# Shaping a nanobody against a capsular polysaccharide biosynthesis protein

A histidine sits in a surface loop of this target, a capsular polysaccharide biosynthesis protein from Fibrobacteraceae. Its ring offers both a flat face to lean against and nitrogens that can form hydrogen bonds. The site around it, taking in neighboring strands, loops and helices, was approached with a 122-residue nanobody. All structures and binding outcomes here came from computer prediction, and none was measured in the lab.

The target sequence, possibly one domain of the full protein: MSIPKIIHYCWLSGDPYPELVQFCMQSWKEKLPDYDFVLWDKSHFDIHSVPWVEQACFAKKWAFAADYIRLYTLYNYGGIYLDSDVEVLKPFDTLLDRKYFFGREHTPDSIENQESIEAATFGSEKGLSFIKSVMAFYEKRDFCDKNGFLNTTTLPTVMARCLRGNPLEVFPMDYFSPKNTRTLALETSKNTYSIHHFNGSWHSLAQQKHVALRTKLCKVFGERVGEILASFCAVFINFRYEGVFVTMKKILAKL

The starting nanobody: QVQLQESGGGLVQAGGSLRLSCAVSGSSFTIQIVDWYRQAPGKQRELVASLLGSRATYYADSVKGRFTITRDNAKNTVYLQMNSLKPEDTAVYYCHASVRDDFSLGKSESYWGQGTQVTVSS

The two are predicted to dock like this:
Amino acid sequence: MSIPKIIHYCWLSGDPYPELVQFCMQSWKEKLPDYDFVLWDKSHFDIHSVPWVEQACFAKKWAFAADYIRLYTLYNYGGIYLDSDVEVLKPFDTLLDRKYFFGREHTPDSIENQESIEAATFGSEKGLSFIKSVMAFYEKRDFCDKNGFLNTTTLPTVMARCLRGNPLEVFPMDYFSPKNTRTLALETSKNTYSIHHFNGSWHSLAQQKHVALRTKLCKVFGERVGEILASFCAVFINFRYEGVFVTMKKILAKL
Amino acid sequence: QVQLQESGGGLVQAGGSLRLSCAVSGSSFTIQIVDWYRQAPGKQRELVASLLGSRATYYADSVKGRFTITRDNAKNTVYLQMNSLKPEDTAVYYCHASVRDDFSLGKSESYWGQGTQVTVSS
Repeated sequence: MSIPKIIHYCWLSGDPYPELVQFCMQSWKEKLPDYDFVLWDKSHFDIHSVPWVEQACFAKKWAFAADYIRLYTLYNYGGIYLDSDVEVLKPFDTLLDRKYFFGREHTPDSIENQESIEAATFGSEKGLSFIKSVMAFYEKRDFCDKNGFLNTTTLPTVMARCLRGNPLEVFPMDYFSPKNTRTLALETSKNTYSIHHFNGSWHSLAQQKHVALRTKLCKVFGERVGEILASFCAVFINFRYEGVFVTMKKILAKL
Repeated sequence: QVQLQESGGGLVQAGGSLRLSCAVSGSSFTIQIVDWYRQAPGKQRELVASLLGSRATYYADSVKGRFTITRDNAKNTVYLQMNSLKPEDTAVYYCHASVRDDFSLGKSESYWGQGTQVTVSS
């Protein structure tokens, strides 16, 4: 296999994991039980070794620091990178004999965004030249310029730029990016490996879990009984994913 | 706490071999990375080899093909096999381990050994 069974992930702030992150990481353990997990934080990655990373960390722009670190890990070691807010639905095992895998970012409203690469889930063999090309963007630039302005160019944009000079196979958006970034609607398929969540996405996740539960209960108990059972469970699902306030708001709206 | 104990250094003639050992003991965290670094007098410390989990290895260009990092899970020990040694390999070699809480997948900690001297005579 060209891609090793290693999940690389970053957490640079040192803050406790939010509930969404805990949920996503639990899905990794459940779906990827034979993978190694390697956390890259300040105690392991030398943030002073690359000006972009140091400047991004100083500015507390952790995601921009992680943009370089994820490329570094895949270039030097190979494996799969996951953002901490990615839910895994199934193992990546069928992709590991490839040299790489990338997918489109979900962007239903813009042609330019249809060229974007989902940077929250991707994998490669060690030493992939495309990864080196993307790394060069960061190695040649400061994150904070001499005037104090931050370079907020996103990793998907940098990857798309490099792709034009070094074309690669890119999977459709339903593979790793089934959630619409504007509406938070979730459009999974049989091809979906992972879901890149965003802050505030718990409402959509709870709705998806409720629909999945309703479908299973109706299949087992028939539509009438299944819908009744799913209605009783909906309060628990909303509490688990959306908390007490939002759950109570939804209950009151149905009265 | 995790403790690292290095061994296997010494004096060897050019072209010879040594095997460094890093025995890892202590509290129950998952060892996610083990590295070997080296530092020659008057030089900066450099990464020589890494083992991520049980699968991925990295070697510096200066040692690629001559050095091999391996892990013996039964002994909880990581080895650096150094073959075809050259005088420029003379340095203090340090074992470094990164450990992680397996339950939360969070909170890594870094530990260093005291170093072991390797001297390669011409």

Residues are numbered sequentially along each chain, without an antibody numbering scheme. In the starting model, the nanobody's CDR1 loop lay against that histidine, His44, and the target strand carrying Val38 and Leu39. CDR2 reached the target's Asp36 and Tyr77, while CDR3 stretched from its Tyr9 and Tyr17 to its Asp41 and Ser43. Each variant was built on the best design so far, the current lead, and compared with it. All mutations were in the nanobody.

## 1. Tyr58Asn, Phe103Asp and Leu105Trp

Together, Tyr58Asn, Phe103Asp and Leu105Trp were computed to be favorable. In CDR2, Tyr58 had only grazed the target's Tyr77, whereas asparagine hydrogen-bonded to the target's Lys126 and the backbone of its Asn76. In CDR3, Phe103 had made a backbone hydrogen bond to the target's Lys29, but aspartate found no lasting contact.

Trp105 kept leucine's backbone bonds to the target's Tyr9 and Tyr17 and still rested against Lys29 and Phe37, though no longer against Met25. The new polar bonds or the broad indole ring may have helped, but no mutation could be credited alone. All three were carried forward in the new lead.

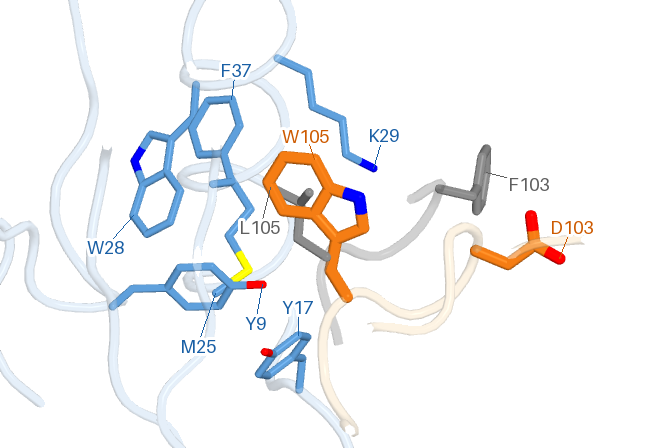
Leu105Trp and Phe103Asp near the target's Tyr9, Tyr17, Lys29 and Phe37, with old side chains in gray, new ones in orange and target residues in blue. Throughout, dashed lines are the polar contacts of just the one model drawn; the description keeps to bonds found in a majority of the models.

## 2. Ser108Asp

Ser108Asp, in CDR3, was computed to be strongly unfavorable. Serine had bonded through its backbone to the target's Asp41 and Ser43, and through its hydroxyl to Asp41. Aspartate lost these bonds and merely brushed the target's Leu39, while the nanobody's Gln32 lost its hold on Val38 and Leu39. Replacing a hydrogen bond donor with a negative charge beside Asp41 probably pushed the loop away. The lead was unchanged.

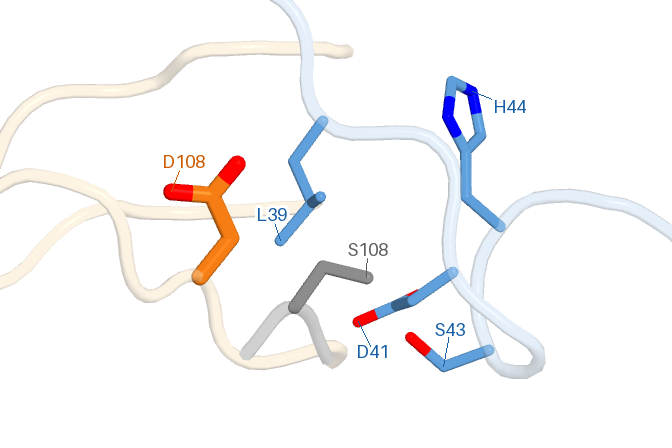
Ser108Asp beside the target's Leu39, Asp41, Ser43 and His44.

## 3. Ser108Val

Valine at the same position was computed to be unfavorable. It settled against the target's Leu39 but made none of serine's bonds to Asp41 and Ser43, and the nanobody's Asn58 lost its bond to the target's Asn76. Since valine is uncharged, repulsion could not be the whole story here. The small hydroxyl itself seemed to matter, and Ser108 stayed.

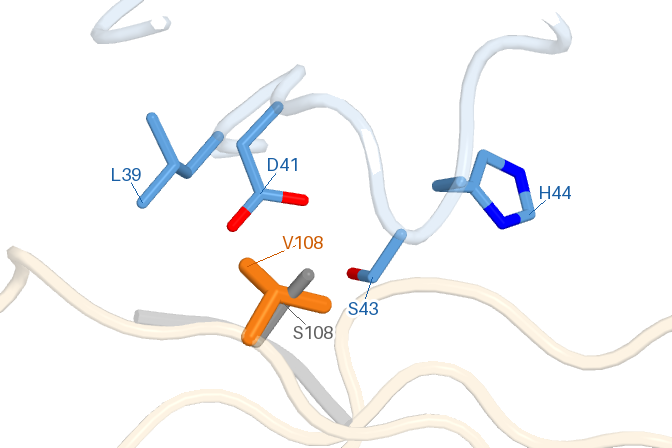
Ser108Val with the target's Leu39, Asp41 and Ser43.

## 4. Arg55Pro, Ser104Asn and Ser110Asn

The combination of Arg55Pro, Ser104Asn and Ser110Asn was computed to be highly unfavorable. Arg55, in CDR2, had formed a salt bridge with the target's Asp36, bonded to the backbones of Lys5 and Asp34, and lain along Lys5 and Ile6. Proline, short and unable to donate hydrogen bonds, kept none of this.

In CDR3, Asn104 lost serine's faint touch on the target's Tyr17, while Asn110 turned a glancing contact with its Ser43 into a bond to that residue's backbone. Losing arginine was the likeliest cause, though this variant did not isolate it. None of the three was kept.

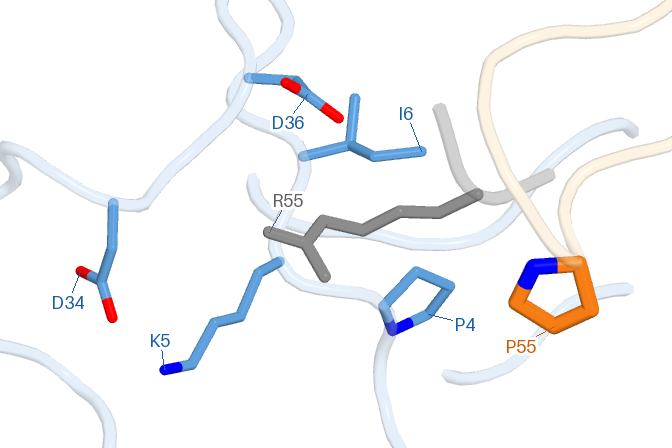
Arg55Pro near the target's Lys5, Ile6, Asp34 and Asp36.

## 5. Gln32Arg

In CDR1, Gln32Arg was computed to be very unfavorable. Glutamine had nestled against the target's Val38, Leu39 and His44 and hydrogen-bonded to the backbone of Leu39. Arginine traded all that for a salt bridge with the target's Asp36, and the nanobody's Ser54 lost a hydrogen bond to that same aspartate. The long side chain apparently abandoned a good fit to crowd an acid that CDR2 already served. The lead kept glutamine.

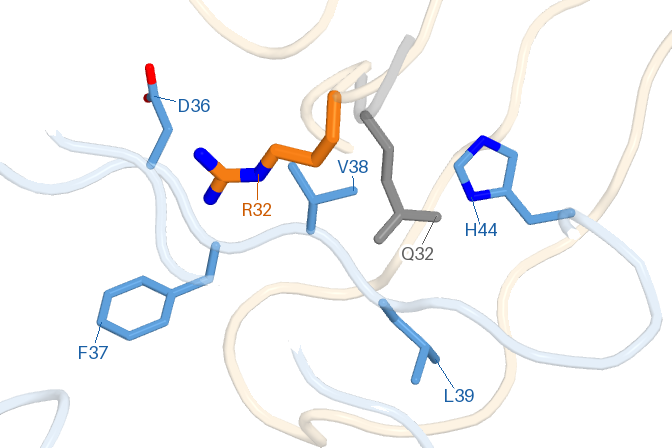
Gln32Arg with the target's Asp36, Val38, Leu39 and His44.

## 6. Gln32Asn

Gln32Asn was computed to be favorable. Asparagine sat against the same target residues, Val38, Leu39 and His44, and retained the bond to the Leu39 backbone, so the contacts did not explain the gain. An amide shorter by one carbon may simply have been easier to hold in place. This variant became the current lead.

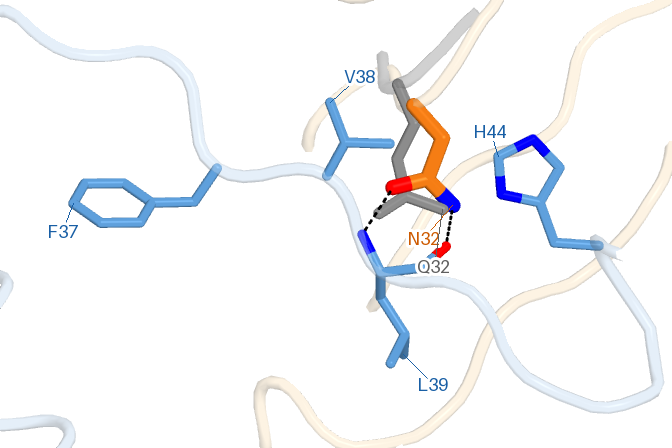
Gln32Asn alongside the target's Val38, Leu39 and His44.

## 7. Ile33Val

Next door in CDR1, Ile33Val was computed to be essentially neutral. Isoleucine had touched the target's His44 and Tyr77, while the smaller valine reached only His44. That suggested the contact with Tyr77 from this position contributed little. The lead retained Ile33.

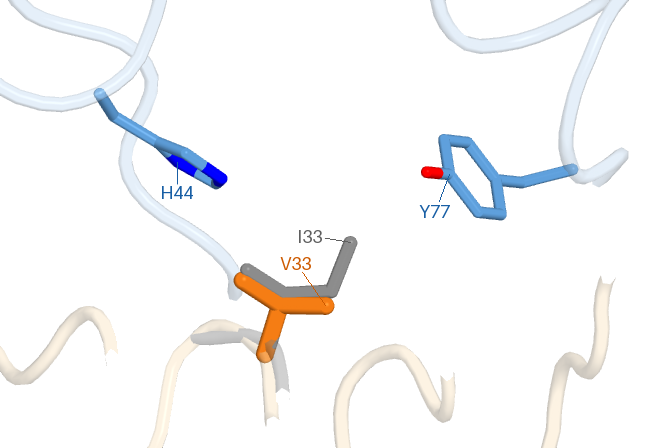
Ile33Val with the target's His44 and Tyr77.

## 8. Gly106Gln

The effect of Gly106Gln, in CDR3, was computed to be negligible. Glycine had skimmed the target's Trp11, Tyr17, Leu39 and Asp41. Glutamine leaned on Tyr17 and bonded to the backbone of the target's Asp15. These additions brought no clear benefit, perhaps because pinning down a flexible side chain cost as much as it returned. Glycine remained.

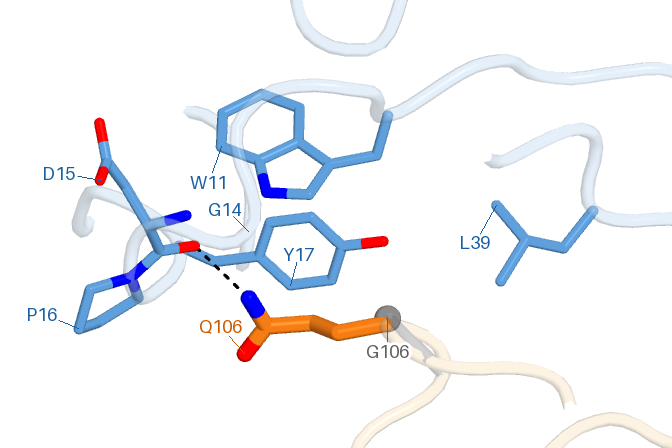
Gly106Gln near the target's Trp11, Asp15, Tyr17 and Leu39.

## 9. Arg55Trp

Arg55Trp was computed to be strongly unfavorable. Tryptophan rested on the target's Pro4, giving up the salt bridge to Asp36 and the bonds to the Lys5 and Asp34 backbones. The nanobody's Leu52 also slipped off the target's Ile6. As with proline, the result suggested that this spot suits a long, positively charged donor, for which bulk was no substitute. Arg55 stayed in the lead.

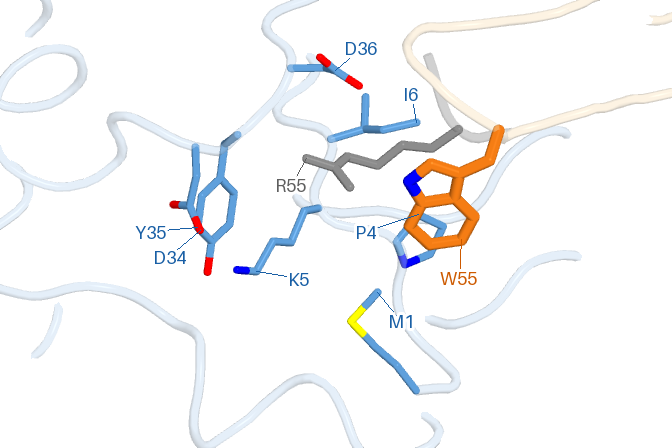
Arg55Trp among the target's Pro4, Lys5, Ile6, Asp34 and Asp36.

## 10. Arg100Asn, Ser104Val and Ser108Gly

Three CDR3 mutations, Arg100Asn, Ser104Val and Ser108Gly, were jointly computed to be highly unfavorable. The variant could not be placed reliably on the target, so its new contacts were unknown. In the lead, Arg100 had bonded to the backbone of the target's Phe37 and lain against Leu39, and Ser104 had scarcely met the target's Tyr17. Shortening the arginine and removing the Ser108 hydroxyl from the target's Asp41 could each have hurt. All three mutations were dropped.

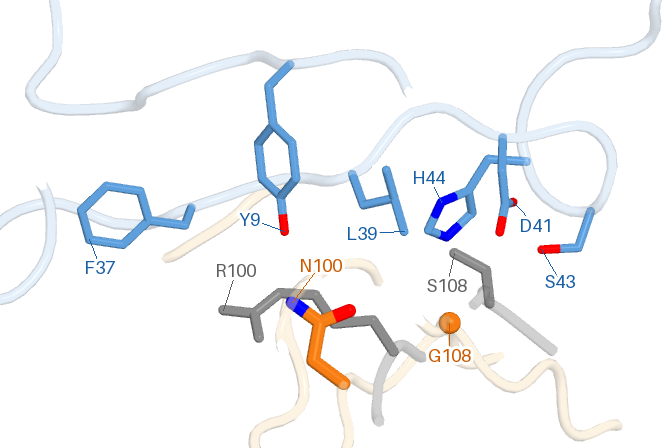
Ser108Gly and Arg100Asn with the target's Phe37, Leu39, Asp41 and Ser43.

## 11. Ser54Asp, Trp105Glu and Glu109Tyr

Made together, Ser54Asp, Trp105Glu and Glu109Tyr were computed to be very unfavorable. Again, no trustworthy binding position emerged. Ser54, in CDR2, had bonded to the target's Asp36 through both backbone and side chain. Trp105 had lain against the target's Tyr9, Lys29 and Phe37, while Glu109, also in CDR3, had only brushed its Ser43. An acid facing Asp36 and another in a largely aromatic patch were both plausible liabilities, but their effects could not be separated. The lead stood.

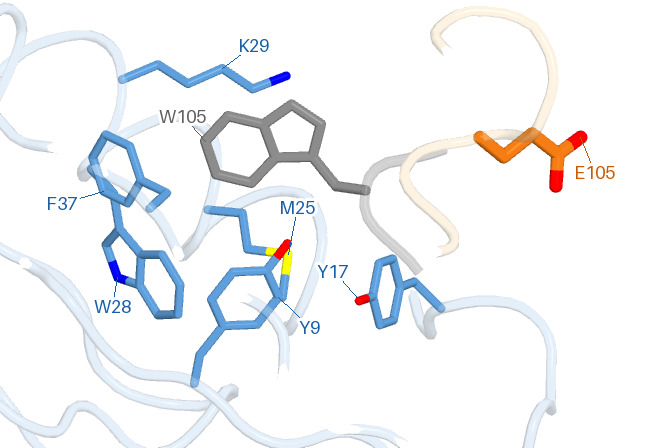
Trp105Glu, with the variant laid onto the earlier design's pose, near the target's Tyr9, Tyr17, Lys29 and Phe37.

## 12. Trp105Gln

On its own, Trp105Gln was computed to be strongly unfavorable. Glutamine lost tryptophan's contacts with the target's Tyr9, Lys29 and Phe37, along with the backbone bonds to Tyr9 and Tyr17, and only grazed Gly14, Pro16 and Tyr17. CDR3 rearranged, with Arg100 bonding to the target's Tyr9 and Ser104 to its Tyr17, but this did not compensate. Leucine and tryptophan had both occupied the patch, so a sizable hydrophobic side chain probably seated the loop. Trp105 was retained.

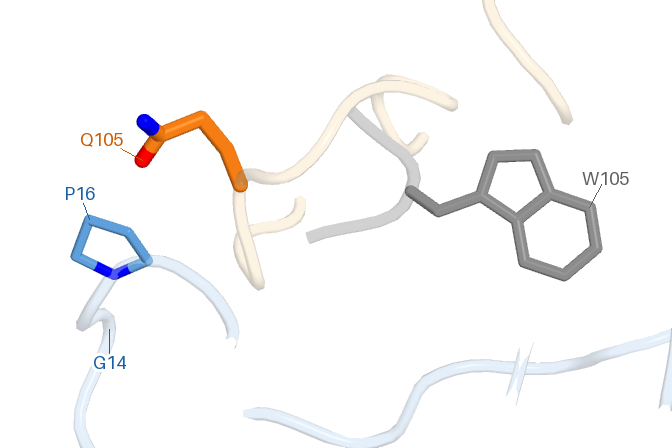
Trp105Gln, with the old binder laid onto the new pose, near the target's Gly14 and Pro16.

## 13. Ser98Asn

Ser98Asn, in CDR3, was computed to be favorable. Serine had rested against the target's His44. Asparagine preserved that contact and added a hydrogen bond to the backbone of the target's Ser43. Its slightly longer reach likely supplied a new bond without disturbing the existing fit, and the variant took over as lead.

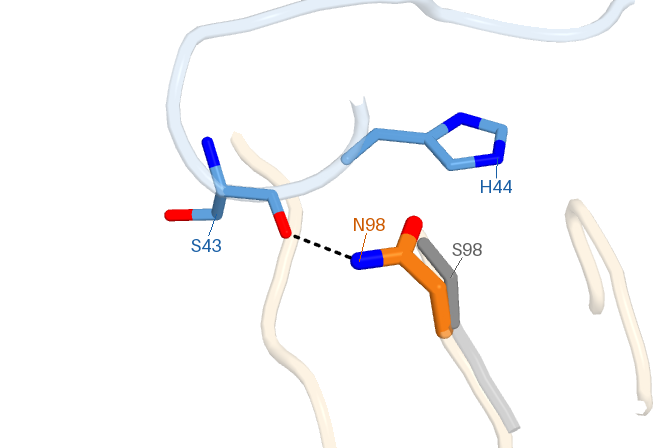
Ser98Asn beside the target's Ser43 and His44.

## 14. Ser108Tyr

Ser108Tyr was computed to be highly unfavorable. Serine had still been bonded to the target's Asp41 and Ser43, whereas the tyrosine variant yielded no dependable model of the complex. Tyrosine has a hydroxyl too, but at the end of a large ring, presumably too far out to stand in for serine's. The lead did not change.

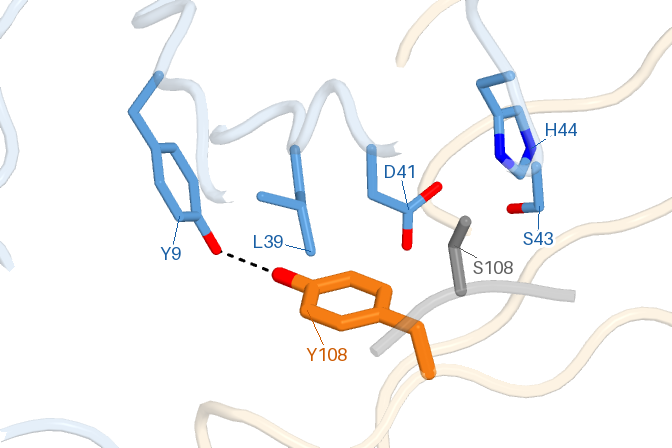
Ser108Tyr with the target's Tyr9, Leu39, Asp41 and Ser43.

## 15. Ser108Asp

Tried on the lead now carrying Asn32 and Asn98, Ser108Asp was again computed to be strongly unfavorable. This time the nanobody's placement was too uncertain to read any contacts. The gains elsewhere evidently could not offset replacing serine's hydroxyl with an acid near the target's Asp41, and serine was kept.

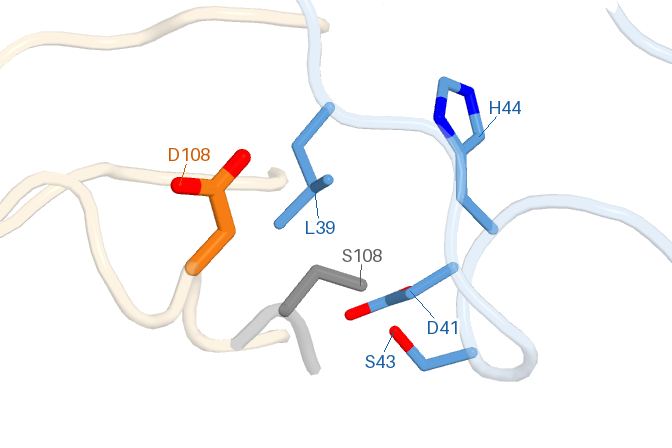
Ser108Asp near the target's Leu39, Asp41, Ser43 and His44.

## The final design

Variant 13 was the best overall, carrying Gln32Asn, Tyr58Asn, Ser98Asn, Phe103Asp and Leu105Trp. It was computed to be far more favorable than the starting nanobody, with a confidently predicted interface.

Its sequence: QVQLQESGGGLVQAGGSLRLSCAVSGSSFTINIVDWYRQAPGKQRELVASLLGSRATNYADSVKGRFTITRDNAKNTVYLQMNSLKPEDTAVYYCHANVRDDDSWGKSESYWGQGTQVTVSS

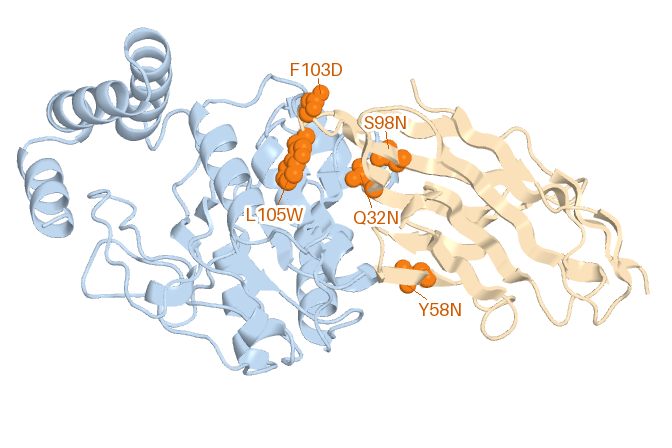
The whole final complex, with the target in pale blue, the nanobody in pale orange and side chains that differ from the start as orange spheres.

## What this target wants from a binder

The predictions favored hydrogen bond donors opposite the target's acids. That meant a long, charged arginine at nanobody position 55 for the target's Asp36 and nearby backbone, and a small serine at 108 for its Asp41. Short amides suited nanobody positions 32 and 98, where asparagines reached the backbones of the target's Leu39 and Ser43 while touching His44. Position 105 favored a large hydrophobic side chain against the target's Tyr9, Lys29 and Phe37.

The nanobody's Ser54, Asn58 and Arg100 added hydrogen bonds, and its Leu52 covered the target's Ile6, Val38, Trp40 and Tyr77, though none was tested alone. Positions 33 and 106 tolerated the substitutions tried.

The models argued against acidic, bulky or nonpolar replacements for Ser108, giving up Arg55, a polar side chain at 105, and arginine at 32. New contacts generally did not pay when they displaced established ones.